# Binder design against a probable molybdenum cofactor guanylyltransferase

The target is a probable molybdenum cofactor guanylyltransferase from Acidobacteriota.

Target sequence: MWTGAILTGGKASRFGGQDKGTLVVEGRTILERQLSELSRIASETLIVGGGTPRDGVRLVSDIVPGRGPLGGLHAALTEAAFEVVVVVACDMPYVSAPWLAHLAALSQEADAVVPLTERGYHPLCAAYTRACLLPIAGRLAQGRLKMMDALADFKVRVVAADEIERFGDHHRLLANVNTPAELGGLALESHEL

Starting minibinder: MRLSRRERRRRRRRRRRREAQRDMYRLYFAVLIKEARFNGDPELHQGLVELEQRVMERFFPPE

Predicted structure:
Amino acid sequence: MWTGAILTGGKASRFGGQDKGTLVVEGRTILERQLSELSRIASETLIVGGGTPRDGVRLVSDIVPGRGPLGGLHAALTEAAFEVVVVVACDMPYVSAPWLAHLAALSQEADAVVPLTERGYHPLCAAYTRACLLPIAGRLAQGRLKMMDALADFKVRVVAADEIERFGDHHRLLANVNTPAELGGLALESHEL
Amino acid sequence: MRLSRRERRRRRRRRRRREAQRDMYRLYFAVLIKEARFNGDPELHQGLVELEQRVMERFFPPE
Repeated sequence: MWTGAILTGGKASRFGGQDKGTLVVEGRTILERQLSELSRIASETLIVGGGTPRDGVRLVSDIVPGRGPLGGLHAALTEAAFEVVVVVACDMPYVSAPWLAHLAALSQEADAVVPLTERGYHPLCAAYTRACLLPIAGRLAQGRLKMMDALADFKVRVVAADEIERFGDHHRLLANVNTPAELGGLALESHEL
Repeated sequence: MRLSRRERRRRRRRRRRREAQRDMYRLYFAVLIKEARFNGDPELHQGLVELEQRVMERFFPPE
């Protein structure tokens, strides 16, 4: 039994217009795509940081606003009904249920399960367990907000690119999208960011 | 106006420190309340919720 969590919001999306989750990718919004995939593997899904009410999805606010993605992760772990939370950033259109399930299943081996590719760690497409909550709260309390630094407080199972490739092209699975032009070249241009 | 400026700076620093301390307590209470809920201890859960409310009212009242 797993919780899915979509982390939304950010200063850039407030200044740049609508939430990135409303961008349309191949006929559906990113949010619709993510909810579809998460619903196949999670017993509940949270939208963290704001959004429009939807049946069957809980909206969750950060306990302390303005603390970046680590604040959102804290809120997700706090509000989750289950021990394992699969986290997806709201700008990732091509995550897949088998890939996300793999992350969640590996949490039996560690406190957190985080991809590592040539572009570095991807802590916002990852699985976190309840064991991460206290260390995260401590970092937030100290004003230490960097997601990457928080990983040092956990036992982390790293998922390298060759393991990710069992589920498809890791450049696509972990792609982030900011504009319609990037959507047109997603499989190629997102790997070169 | 001179003392007013210096006094406003001192008040802002004290406010920021109090808010940071309040935020710290909120973050940690959230952890404790989650643990009580997750482990199925409704008496502890309710006690922690009530304790947080009393702490906030006593030490971080609205200005």

All structures and outcomes described here are computational predictions, and none comes from an experiment.

## Around target R130, H74 and I63

Q: Binder E35, on the first helix, lies against target R130 and forms a salt bridge with it. What does the mutation E35R do?

A: It brings a large predicted loss, and the starting design remains the incumbent. The candidate cannot be placed on the target with confidence. The likely cause is charge reversal, which turns an attraction to R130 into a repulsion.

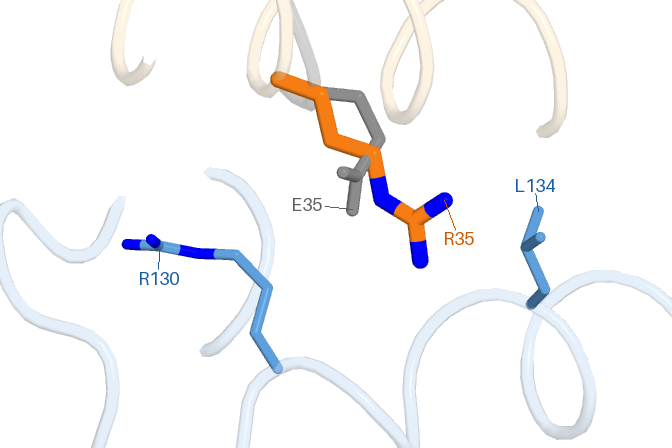
E35R near target R130 and L134, with the old side chain in gray, the new one in orange and target residues in blue. Dashes in these pictures mark polar contacts in a single prediction; the text counts only contacts that most of the models share.

Q: Binder L27 sits against a mostly nonpolar patch formed by target V64, H74, L140 and A141. How does L27Y fare?

A: The modelled interaction gets stronger, and this candidate becomes the incumbent. Y27 touches V64, H74 and L140, while binder Y28 picks up A141. Binder K34 also gains a hydrogen bond to the backbone of target L77. A broad, flat ring probably covers the patch better than leucine does.

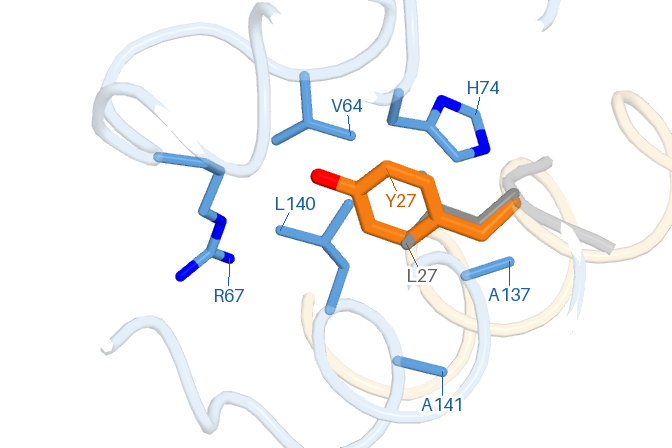
L27Y with target V64, R67, H74, A137, L140 and A141.

Q: Binder Y27 now rests on target V64, H74 and L140. What follows from Y27I?

A: This candidate is a poorer predicted binder, so tyrosine stays. I27 keeps those partners, adds A137 and A141, and hydrogen bonds to H74 through its backbone. Binder A30 reaches target I63, but R26 loses its packing there and V31 leaves target L134. More neighbors need not mean a better fit, and a compact, branched side chain may be a poor substitute for a ring here.

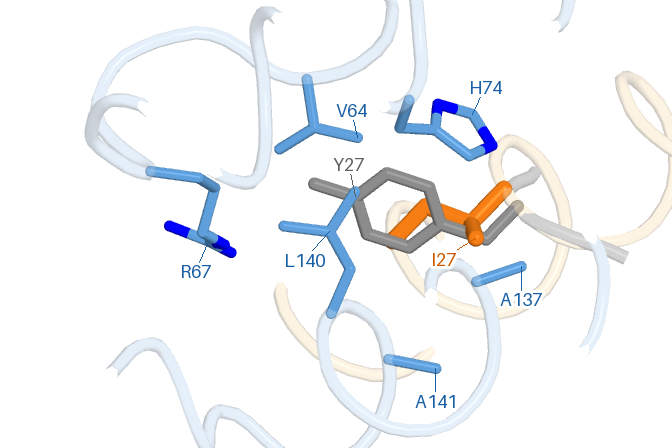
Y27I with target V64, R67, H74, A137, L140 and A141.

Q: Binder R26 leans on target I63 and hydrogen bonds to its backbone. What is the effect of R26K?

A: The predicted loss is large, and the incumbent keeps R26. No reliable binding arrangement emerges. Lysine preserves the charge but lacks arginine's reach and flat hydrogen-bonding tip, which may matter while the design uses that bond to I63.

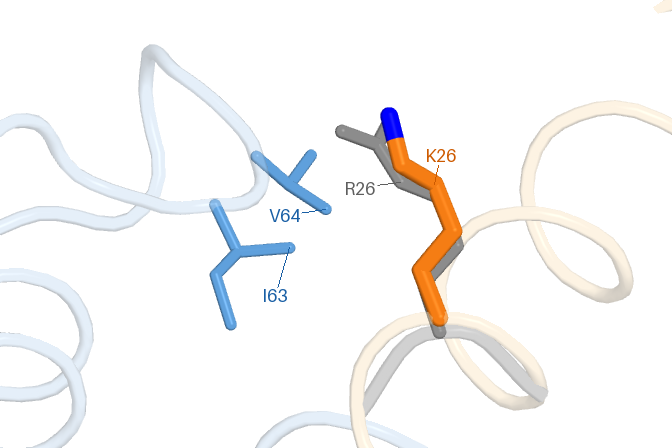
R26K, laid onto the earlier design's pose, with target I63 and V64.

## Target T78 and the I63 loop

Q: Binder K34 lies along target T78 and L133 and hydrogen bonds to the backbones of L77 and A80. What happens with K34S?

A: The mutation is predicted to strengthen binding, making L27Y/K34S the incumbent. S34 touches T78 and hydrogen bonds to both its backbone and target R130. Binder Y27 and A30 now meet target I63, and F38 reaches A81, although V31 loses L134. The short polar side chain plausibly lets the helix settle more snugly, and it removes a positive charge near R130.

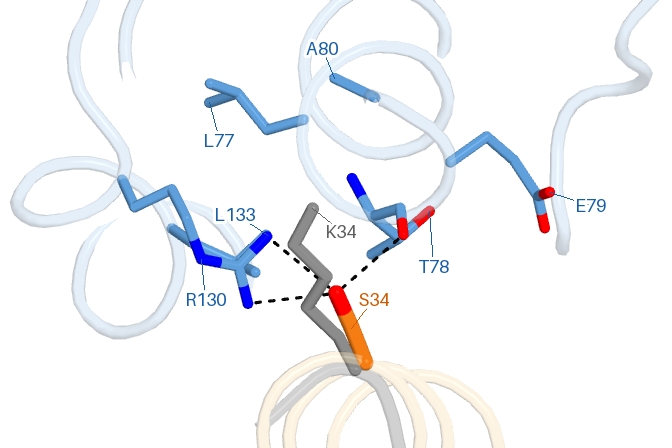
K34S with target L77, T78, E79, A80, R130 and L133.

Q: In this incumbent, binder R26 touches target I63 without the backbone hydrogen bond. What does R26K do in this setting?

A: Predicted binding is essentially unchanged, and R26 is retained. K26 touches I63 just as arginine does. With no hydrogen bond to lose, either long side chain seems adequate. The contrast with the earlier R26K candidate suggests that a mutation's cost depends on the rest of the interface.

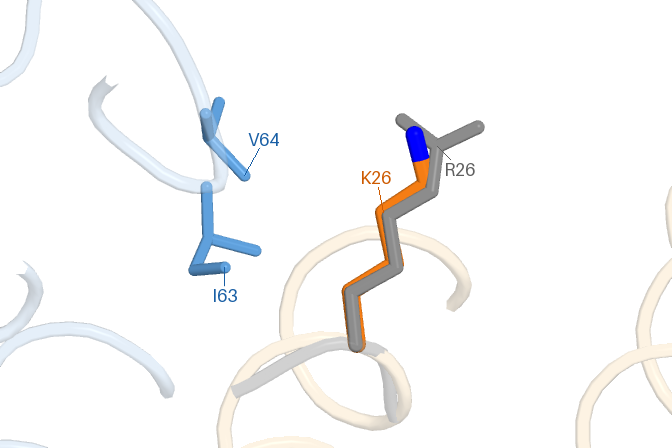
R26K with target I63 and V64.

## Along the binder's two helices

Q: Binder V55, in the second helix, has no consistent contact with the target. How does V55I compare with the incumbent?

A: The two are predicted to bind about equally, so the incumbent stands. I55 has no steady target partner either, and its extra carbon apparently adds nothing to the interface.

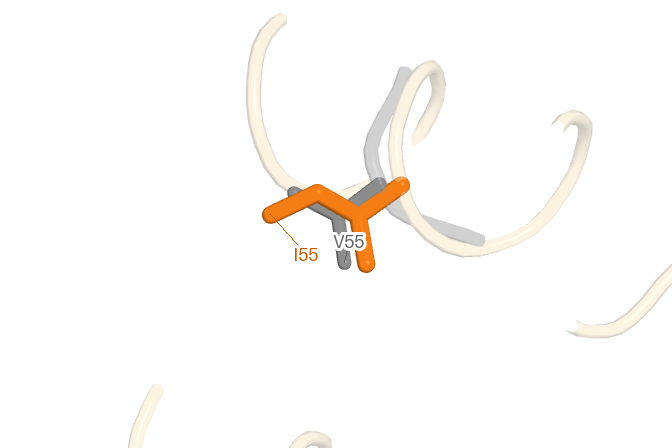
V55I, with no target residue close enough to be drawn.

Q: Binder R13 belongs to the arginine-rich stretch of the first helix and makes no lasting target contact. What comes of R13E?

A: There is no appreciable predicted gain or loss, and the mutation is not kept. E13 also stays clear of the target. Unlike at position 35, the reversed charge has no partner nearby, which probably explains the tolerance.

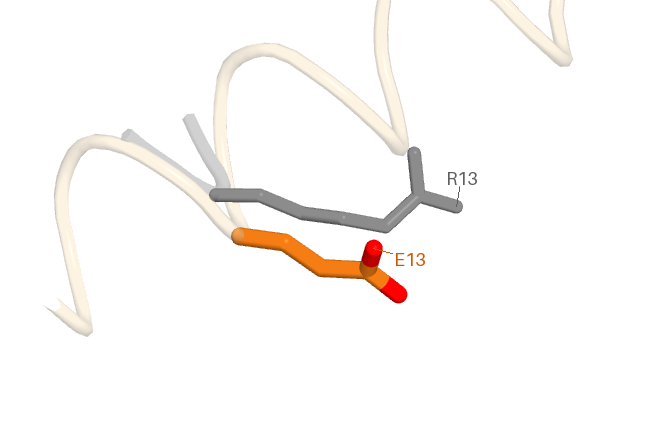
R13E, with no target residue close enough to be drawn.

Q: Binder P42, in the second helix, does not steadily touch the target. What about P42A?

A: The modelled interaction holds level, leaving the incumbent in place. A42 gains no target contact. Alanine frees the backbone from proline's ring, but that seems to matter little to the interface.

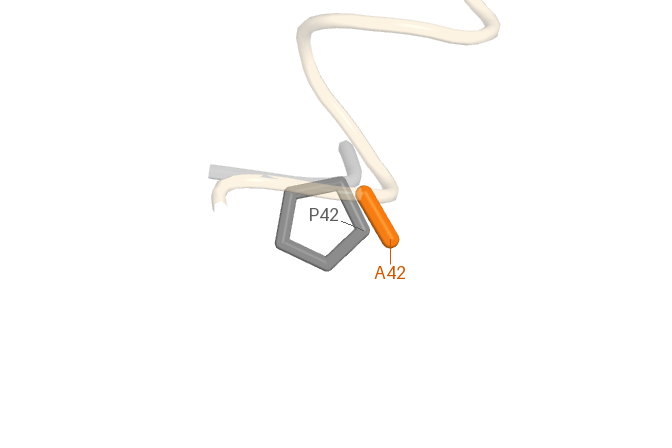
P42A, with no target residue close enough to be drawn.

## The binder face across target H74, T78 and L134

Q: Binder Y27 now spans target I63, V64, H74 and L140. How does Y27W perform?

A: Expected affinity is about the same, and Y27 stays. W27 keeps those contacts, extends to R67 and A141, and makes a backbone hydrogen bond to H74. Binder Y28 also reaches target A137. The patch appears to accept either aromatic ring, with no evident reward for the larger one.

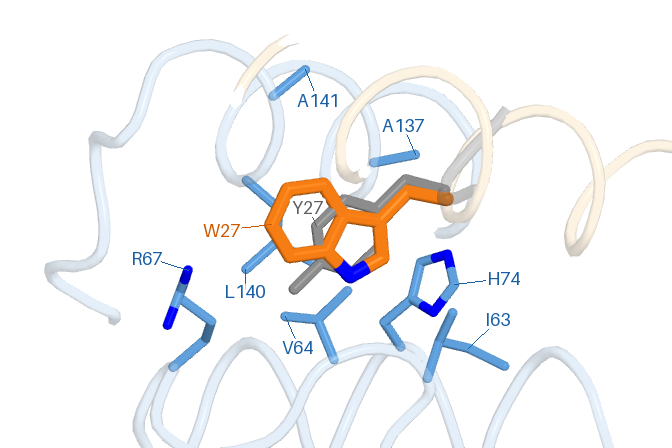
Y27W with target I63, V64, R67, H74, A137, L140 and A141.

Q: Binder A30 makes a nonpolar contact with target I63. What is the result of A30R?

A: It is expected to reduce affinity, so the incumbent keeps alanine. R30 still touches I63 and adds a salt bridge to target E79, so the contacts alone do not explain the loss. Confining a long, charged side chain here may cost more than the salt bridge returns.

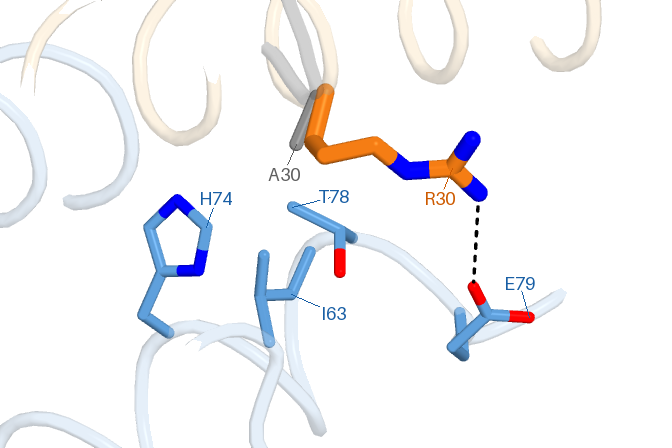
A30R with target I63, H74, T78 and E79.

Q: Binder S34 touches target T78 and hydrogen bonds to its backbone and to R130. What does S34Y change?

A: The modelled interaction gets weaker, and serine is retained. Y34 lies against L77, T78, R130 and L133 but makes neither hydrogen bond. Binder Y27 and A30 lose target I63, and F38 loses A81. These are contacts that arrived with serine, suggesting that the bulky ring displaces the helix.

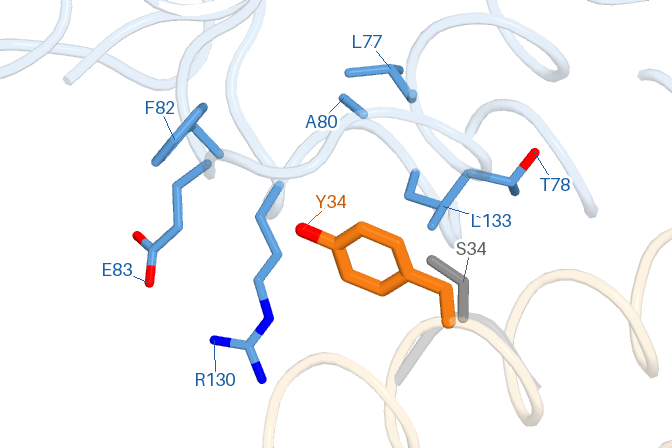
S34Y with target L77, T78, A80, F82, E83, R130 and L133.

Q: Binder R37 hydrogen bonds to the backbones of target T78 and A80, while sitting near the like-charged R130. How does R37P turn out?

A: It is a far poorer predicted binder and is discarded. The prediction yields no trustworthy docked structure. Proline cannot donate those hydrogen bonds and may also distort the first helix, and this candidate cannot separate the two effects.

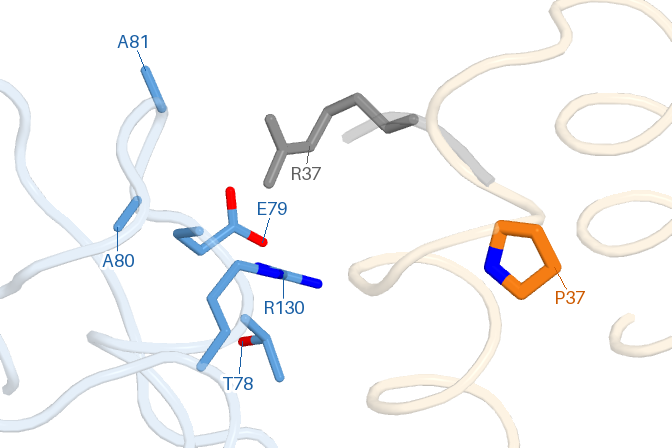
R37P, laid onto the earlier design's pose, with target T78, E79, A80, A81 and R130.

Q: Binder S34 still hydrogen bonds to target R130 and the T78 backbone. What does S34L do?

A: It is predicted to weaken binding sharply, so S34 stays. L34 contacts T78, R130 and L133 without hydrogen bonding. Binder Y27 and A30 again lose target I63, while A30 shifts to T78 and R26 regains its bond to the I63 backbone. Size alone cannot explain why leucine fares worse than the larger tyrosine. A wholly nonpolar side chain may be especially unsuited to these polar neighbors.

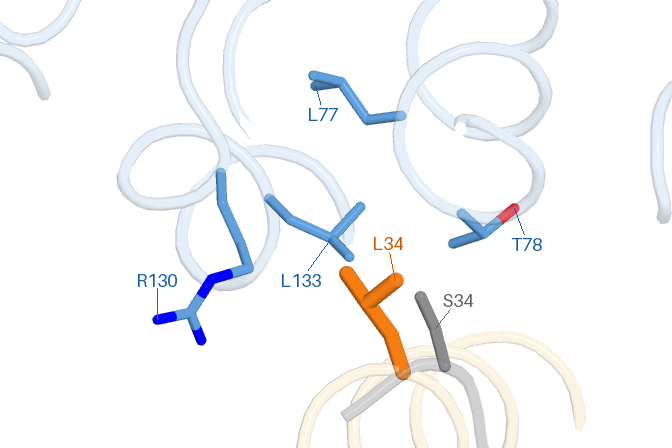
S34L with target L77, T78, R130 and L133.

Q: Binder Y28 covers target L134, G138 and A141. What is the outcome of Y28D?

A: The modelled interaction gets much weaker, and the incumbent keeps Y28. D28 has no steady target contact, and binder V31 loses target L133, although Y27 picks up A141. A short, charged side chain probably cannot replace a ring on this nonpolar surface.

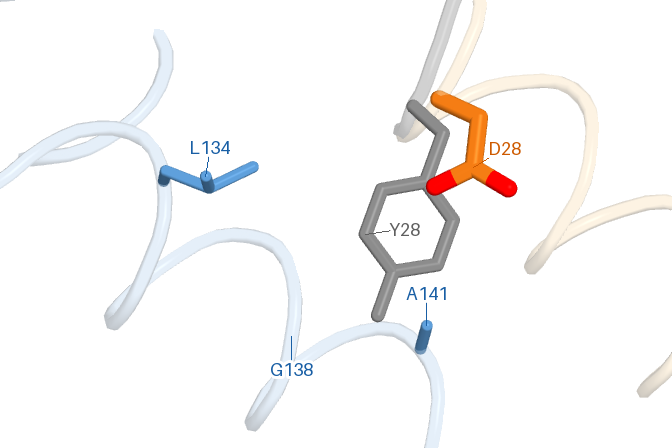
Y28D with target L134, G138 and A141.

## The interface as a whole

The best design is L27Y/K34S, a large predicted gain over the start, with a confidently modelled interface.

Final sequence: MRLSRRERRRRRRRRRRREAQRDMYRYYFAVLISEARFNGDPELHQGLVELEQRVMERFFPPE

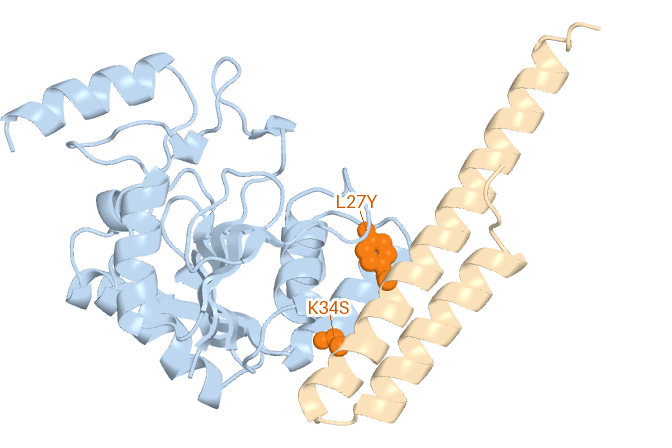
The final complex, with the target in pale blue, the binder in pale orange and the side chains that differ from the start as orange spheres.

The binder's first helix carries the interface. The predictions favor an aromatic ring at binder position 27, against target I63, V64, H74 and L140, and tyrosine at 28, over L134, G138 and A141. They favor alanine over arginine at 30, and a small polar serine at 34 to bond with target T78 and R130. Binder E35 supplies the negative charge opposite R130, and R37 bonds to the target backbone at T78 and A80. Arginine is the safer choice at 26, since lysine is tolerated only in the design carrying S34.

Binder D23 pairs with target R67, M24 touches A141, V31 touches L133, and F38 lies against A81, F82, E83 and R130, but these positions are untested. The mutations at binder 13, 42 and 55 make little predicted difference. The predictions argue against isoleucine at 27, aspartate at 28, bulky or nonpolar residues at 34, a positive charge at 35 and proline at 37.